# Shaping a nanobody against thioredoxin domain-containing protein 8

The target is human thioredoxin domain-containing protein 8. Its binding site consists mostly of loops, with a stretch of helix and a few strand residues.

Target sequence: MVQIIKDTNEFKTFLTAAGHKLAVVQFSSKRCGPCKRMFPVFHAMSVKYQNVFFANVDVNNSPELAETCHIKTIPTFQMFKKSQKVTLFSRIKRIICCYRSGFMSNLIFEFCGADAKKLEAKTQELM

Starting nanobody: EVQLLESGGGEVQPGGSLRLSCAASGFTFSTYSLSWYRQAPGKQREWVSHISPRGYTIYAESVKGRFTISRDNAKNTLYLQMSSLRAEDTAVYYCARESESVDSDDDVWGQGTLVTVKP

Numbering runs sequentially along each chain and follows no antibody scheme. At the site, the target offers positive Lys30 and Arg31, polar Asn60 and Asn61, negative Glu67, and a loop spanning Ile71 to Ile74.

All structures and effects on binding here are a model's plausible guesses, and none is a measurement. Each mutant is built on and compared with the working design, the best so far.

## S35L, Y56W and I58K

Binder Ser35 in CDR1 grazes target Asn60. In CDR2, Tyr56 lies against target Glu67, Ile71 and Lys72, hydrogen-bonding to the Ile71 backbone, while Ile58 rests on target Val59 and Thr73. What happens when these side chains grow?

Result: Predicted affinity is lower, so the starting nanobody remains the working design. The model finds no reliable placement, and no single swap can be blamed.

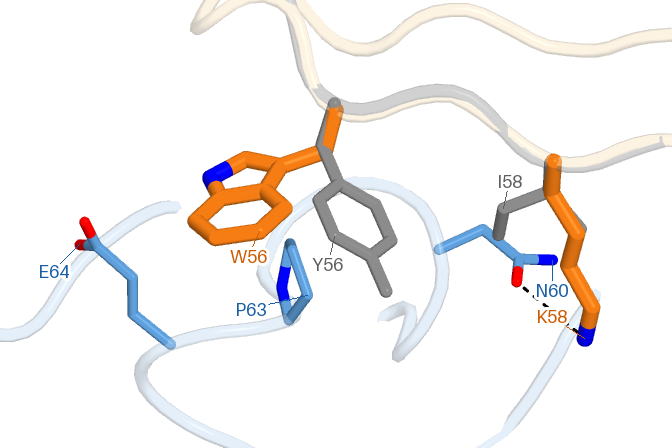
Y56W and I58K near target Asn60, Pro63 and Glu64, with the old binder overlaid on the new pose, old side chains gray, new ones orange and target residues blue. Throughout, dashed lines are the polar contacts of just the one model drawn; the discussion ignores those that don't recur across predictions.

## E100P and D103P

Neither Glu100 nor Asp103 in the binder's CDR3 touches the target consistently. Do prolines here matter?

Result: Predicted affinity is higher, and both swaps are kept. Pro100 makes no lasting contact, and Pro103 just brushes target Lys30. Binder Ser35 gains a hydrogen bond to target Asn60 and binder Trp47 meets target Ser29, though binder Asp107 loses its salt bridge to target Arg31. The pair may help by stiffening the loop.

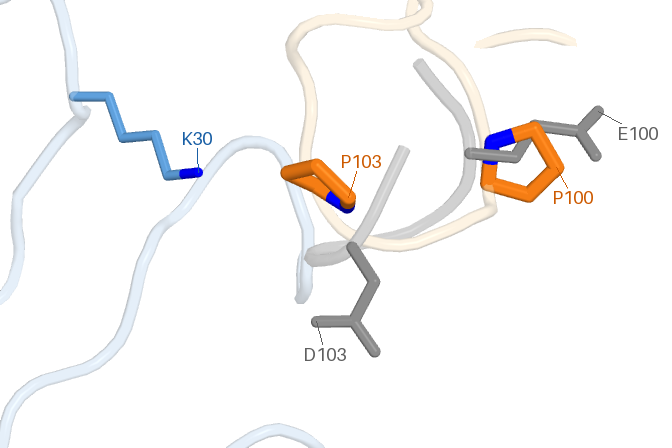
E100P and D103P, shown with target Lys30.

## E98H

Binder Glu98 in CDR3 leans on target Asn60. How does histidine compare?

Result: His98 joins the working design with higher predicted affinity. It leans on the same asparagine, so the contacts leave the gain unexplained.

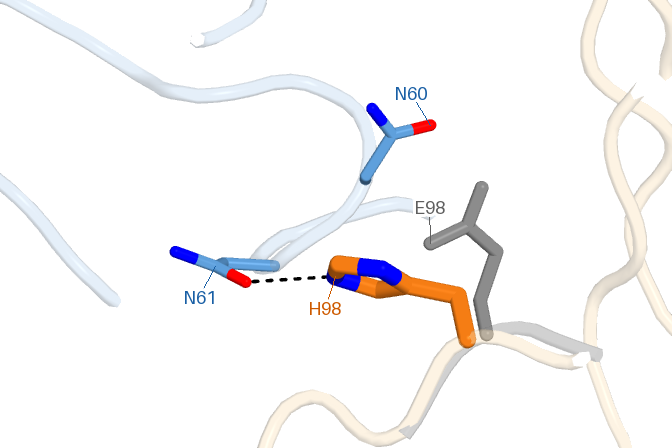
E98H beside target Asn60 and Asn61.

## D105W

Binder Asp105 in CDR3 forms a salt bridge with target Lys30. What does a bulky aromatic do instead?

Result: Predicted affinity is about the same, and Asp105 stays. The tryptophan only skims target Lys30. Elsewhere, hydrogen bonds form to target Thr73 and Asn60, perhaps offsetting lost contacts with target Arg31, Lys36 and Glu67.

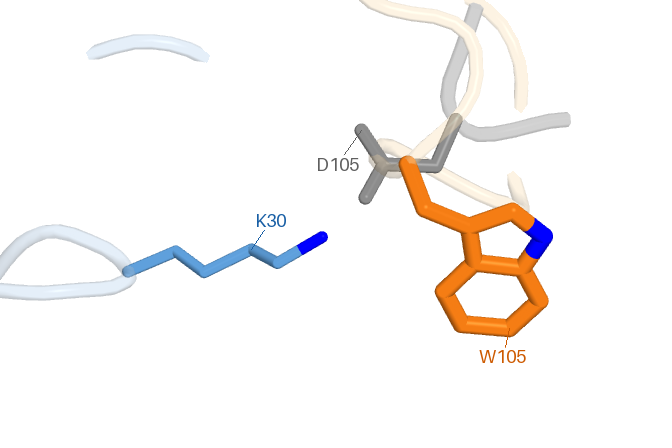
D105W beside target Lys30.

## L34M, H98S and D105T

Binder Leu34 in CDR1 has no regular target partner, while binder His98 touches target Asn60 and binder Asp105 pairs with target Lys30. How do these swaps fare together?

Result: Predicted affinity is far lower, and the mutant is dropped. The binder shifts, with Ser98 grazing target Arg31 and Ser35, Tyr37 and the Thr105 backbone hydrogen-bonding to it. Contacts with target Ser29 and Lys36 disappear. These changes do not readily explain so large a fall.

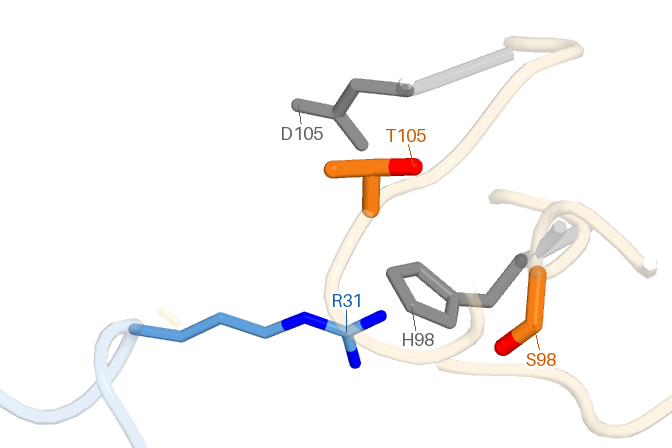
D105T and H98S around target Arg31, with the old binder overlaid on the new pose.

## H98S, V102D and D105T

Binder His98 and Asp105 again start against target Asn60 and Lys30, respectively, and their CDR3 neighbor Val102 touches target Lys6. What if V102D accompanies the pair in place of L34M?

Result: Predicted affinity is higher, and all three swaps carry forward. The pose shifts, and target Arg31 hydrogen-bonds to binder Ser98, Tyr37 and the Thr105 backbone. Binder Trp47 meets target Cys32, and binder Tyr56 bonds to the backbone of target Ala66. Asp102 has no stable partner, and contacts with target Ser29 and Lys36 again disappear.

The contrast with the previous mutant must come from omitting L34M, adding V102D, or both. Methionine might disturb the nanobody's core, or aspartate might favor a useful loop shape.

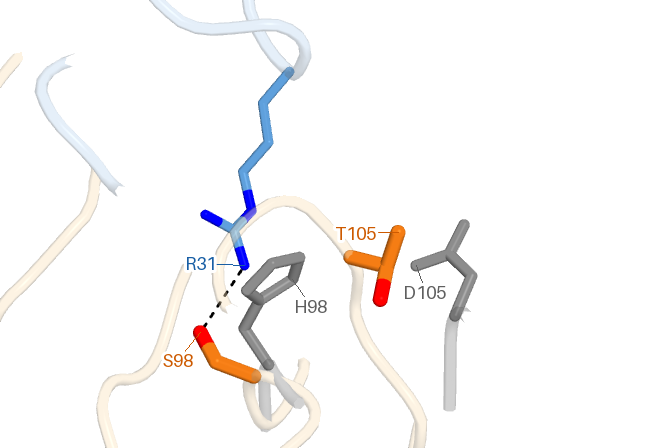
H98S and D105T around target Arg31, with the earlier binder superimposed on the new pose.

## P103D

Binder Pro103 now rests on target Asn60 and hydrogen-bonds through its backbone to target Arg31. What does restoring aspartate do?

Result: There is little change in predicted affinity, so Pro103 stays. Aspartate keeps the backbone bond, which suggests that this contact does not need the proline ring. Binder His50 gains a bond to target Arg31, while binder Arg54 loses its salt bridge to target Glu67.

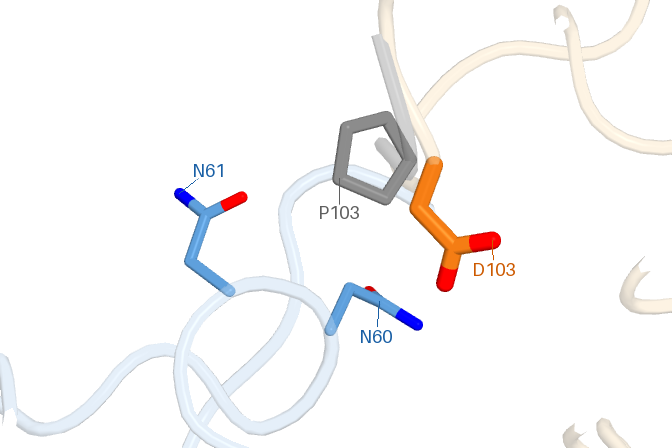
P103D near target Asn60 and Asn61.

## Y59Q and P103N

Binder Tyr59 in CDR2 bonds backbone to backbone with target Lys72 and Ile74, and binder Pro103 contacts target Arg31 and Asn60. How do amide side chains fare here?

Result: Predicted affinity holds roughly level, and neither swap is kept. The backbone bonds persist at both positions. Gln59 adds a hydrogen bond to target Thr73, and Asn103 bonds to the backbone of target Asn60. Such bonds may only repay the cost of shedding water.

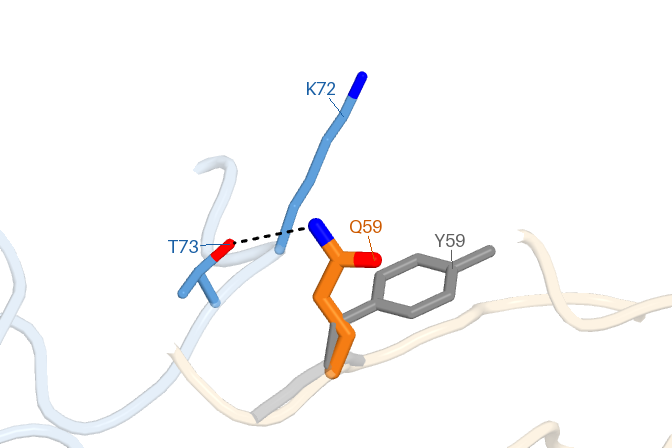
Y59Q beside target Lys72 and Thr73.

## Y59I, P103T and S104L

Binder Tyr59 pairs with the target backbone at Lys72 and Ile74. In CDR3, Pro103 meets target Arg31 and Asn60, and Ser104 sits against target Lys30. What do branched side chains bring?

Result: The mutant has far lower predicted affinity and is set aside. No trustworthy pose emerges. Isoleucine and threonine branch close to the backbone and might distort its bonding, or leucine might crowd target Lys30, but these effects cannot be separated.

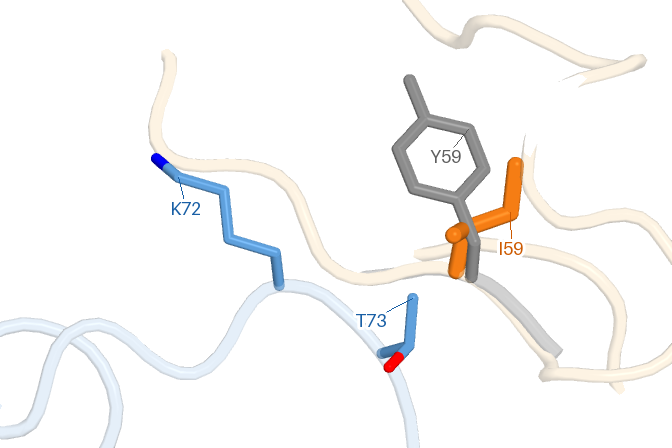
Y59I beside target Lys72 and Thr73.

## Y56M and T105Y

Binder Tyr56 lies on target Ala66 and Glu67 and bonds to the target backbone at Ala66 and Ile71. The backbone of binder Thr105 bonds to target Arg31. What follows when one position loses a ring and the other gains one?

Result: Predicted affinity is slightly lower, leaving the working design unchanged. Met56 touches target Pro63 and Glu67 without the hydroxyl's bonds, and Tyr105 scarcely reaches target Arg31. Either loss could contribute.

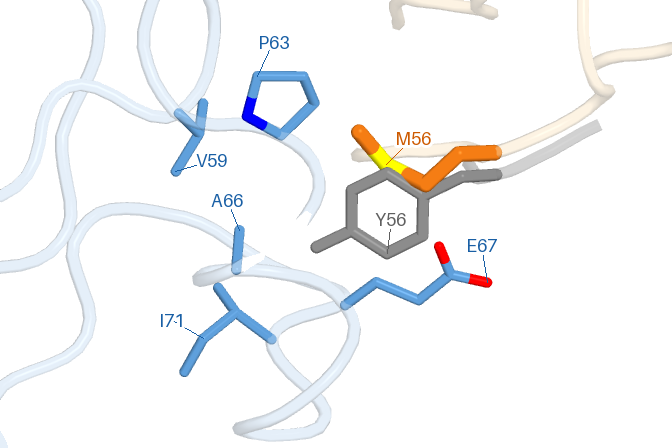
Y56M among target Val59, Pro63, Ala66, Glu67 and Ile71.

## I58M

Binder Ile58 nestles against target Val59 and Ile74. How does a longer, unbranched hydrophobic side chain compare?

Result: Methionine gives lower predicted affinity and is not kept. It retains target Val59 but loses Ile74, and binder contacts with target Glu67 and Asn60 also lapse. A compact, branched side chain probably fits this spot better.

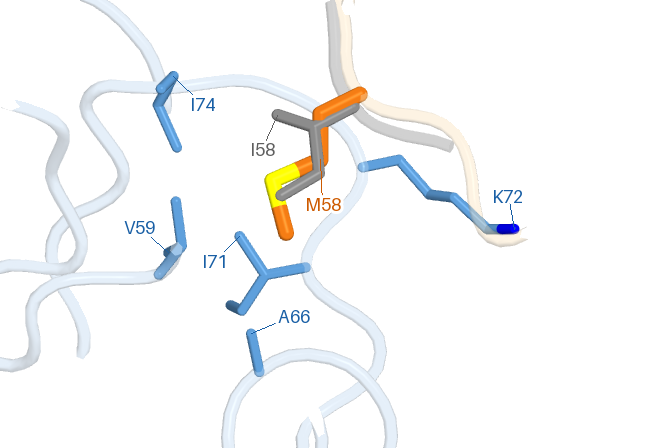
I58M among target Val59, Ala66, Ile71, Lys72 and Ile74.

## D106R

Binder Asp106 in CDR3 makes a salt bridge with target Arg31. What does reversing its charge do?

Result: Predicted affinity is far lower, so Asp106 stays. The model cannot place the mutant with any certainty. The likely cause is that attraction becomes repulsion beside target Lys30 and Arg31, though arginine's bulk may also matter.

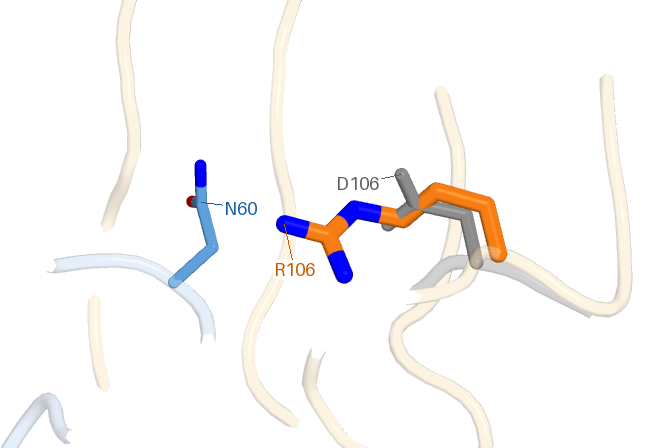
D106R near target Asn60, with the old binder overlaid on the new pose.

## S101D

Binder Ser101 in CDR3 lacks a persistent target contact. Does a negative charge here make a difference?

Result: Predicted affinity hardly moves, and Ser101 remains. Aspartate finds no partner either, although binder Pro103 now touches target Asn61. Extra negative charge seems to offer little at this position.

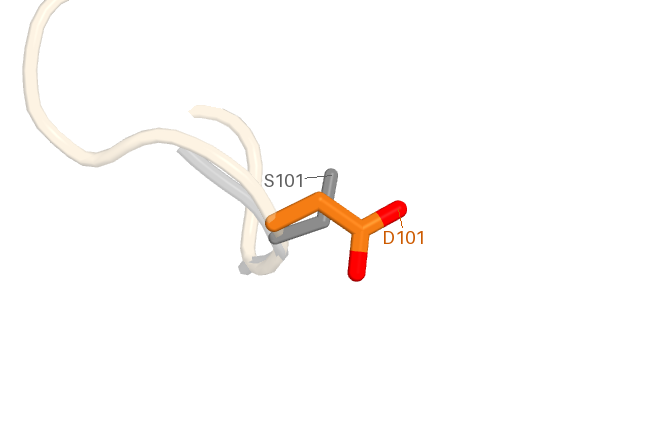
S101D, with no target residue close enough to be drawn.

## Y56L

Binder Tyr56 covers target Ala66 and Glu67 and hydrogen-bonds to the target backbone at Ala66 and Ile71. What happens with leucine?

Result: Predicted affinity is essentially unchanged, and Tyr56 is retained. Leucine loses the hydrogen bonds but still touches target Glu67, while binder Ile58 gains contact with target Ile71 and Lys72. Nearby packing may compensate, so the hydroxyl appears dispensable.

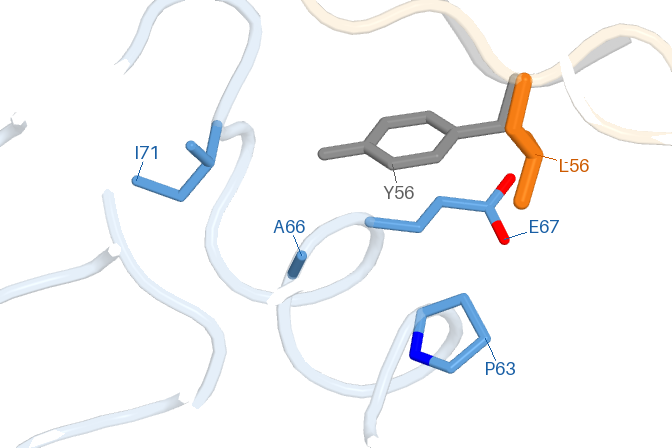
Y56L among target Pro63, Ala66, Glu67 and Ile71.

## I58V

Binder Ile58 contacts target Val59 and Ile74. What does trimming a carbon while keeping the branch do?

Result: Predicted affinity is higher, and Val58 enters the working design. It settles against target Thr73 and Ile74. Binder Tyr56 reaches target Pro63 but gives up its bond to target Ala66, and the salt bridge from binder Arg54 to target Glu67 is lost. The smaller side chain may seat CDR2 more comfortably.

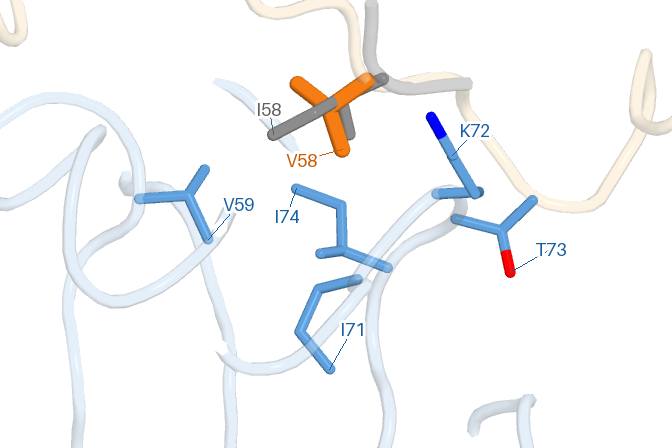
I58V among target Val59, Ile71, Lys72, Thr73 and Ile74.

## E100P, D103P, H98S, V102D, D105T and I58V together

The best design overall carries Val58, Ser98 (by way of histidine), Pro100, Asp102, Pro103 and Thr105. Its predicted affinity is far higher than the starting nanobody's, and its interface is modelled with confidence.

Final sequence: EVQLLESGGGEVQPGGSLRLSCAASGFTFSTYSLSWYRQAPGKQREWVSHISPRGYTVYAESVKGRFTISRDNAKNTLYLQMSSLRAEDTAVYYCARSSPSDPSTDDVWGQGTLVTVKP

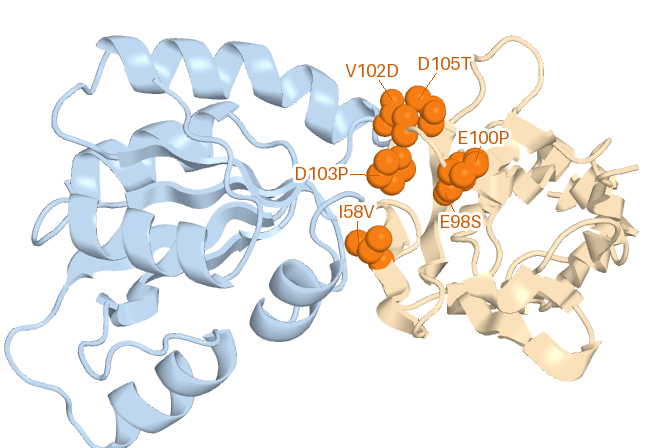
The whole final complex, with the target pale blue, the binder pale orange and side chains that differ from the start as orange spheres.

## What this target wants from a binder

The predictions favor surrounding target Arg31. Binder Asp106 supplies a negative charge, Tyr37 and Ser98 offer hydroxyl groups, and the backbones of Pro103 and Thr105 add hydrogen bonds. The broad ring of binder Trp47 covers target Arg31, Cys32 and Ile74, while small binder Ser104 sits against target Lys30.

Along the target's Ile71 to Ile74 loop, they favor a small, branched hydrophobic residue at binder position 58, with valine ahead of isoleucine and methionine behind. Binder position 59 pairs through its backbone, with either tyrosine or glutamine, and binder Lys64 rests on target Thr73. Binder position 56 needs to pack against the target helix, where tyrosine and leucine serve about equally.

Above all, the predictions argue against arginine at binder position 106. They also disfavor S35L with Y56W and I58K, Y59I with P103T and S104L, and L34M with H98S and D105T, although no swap in those groups is tested alone.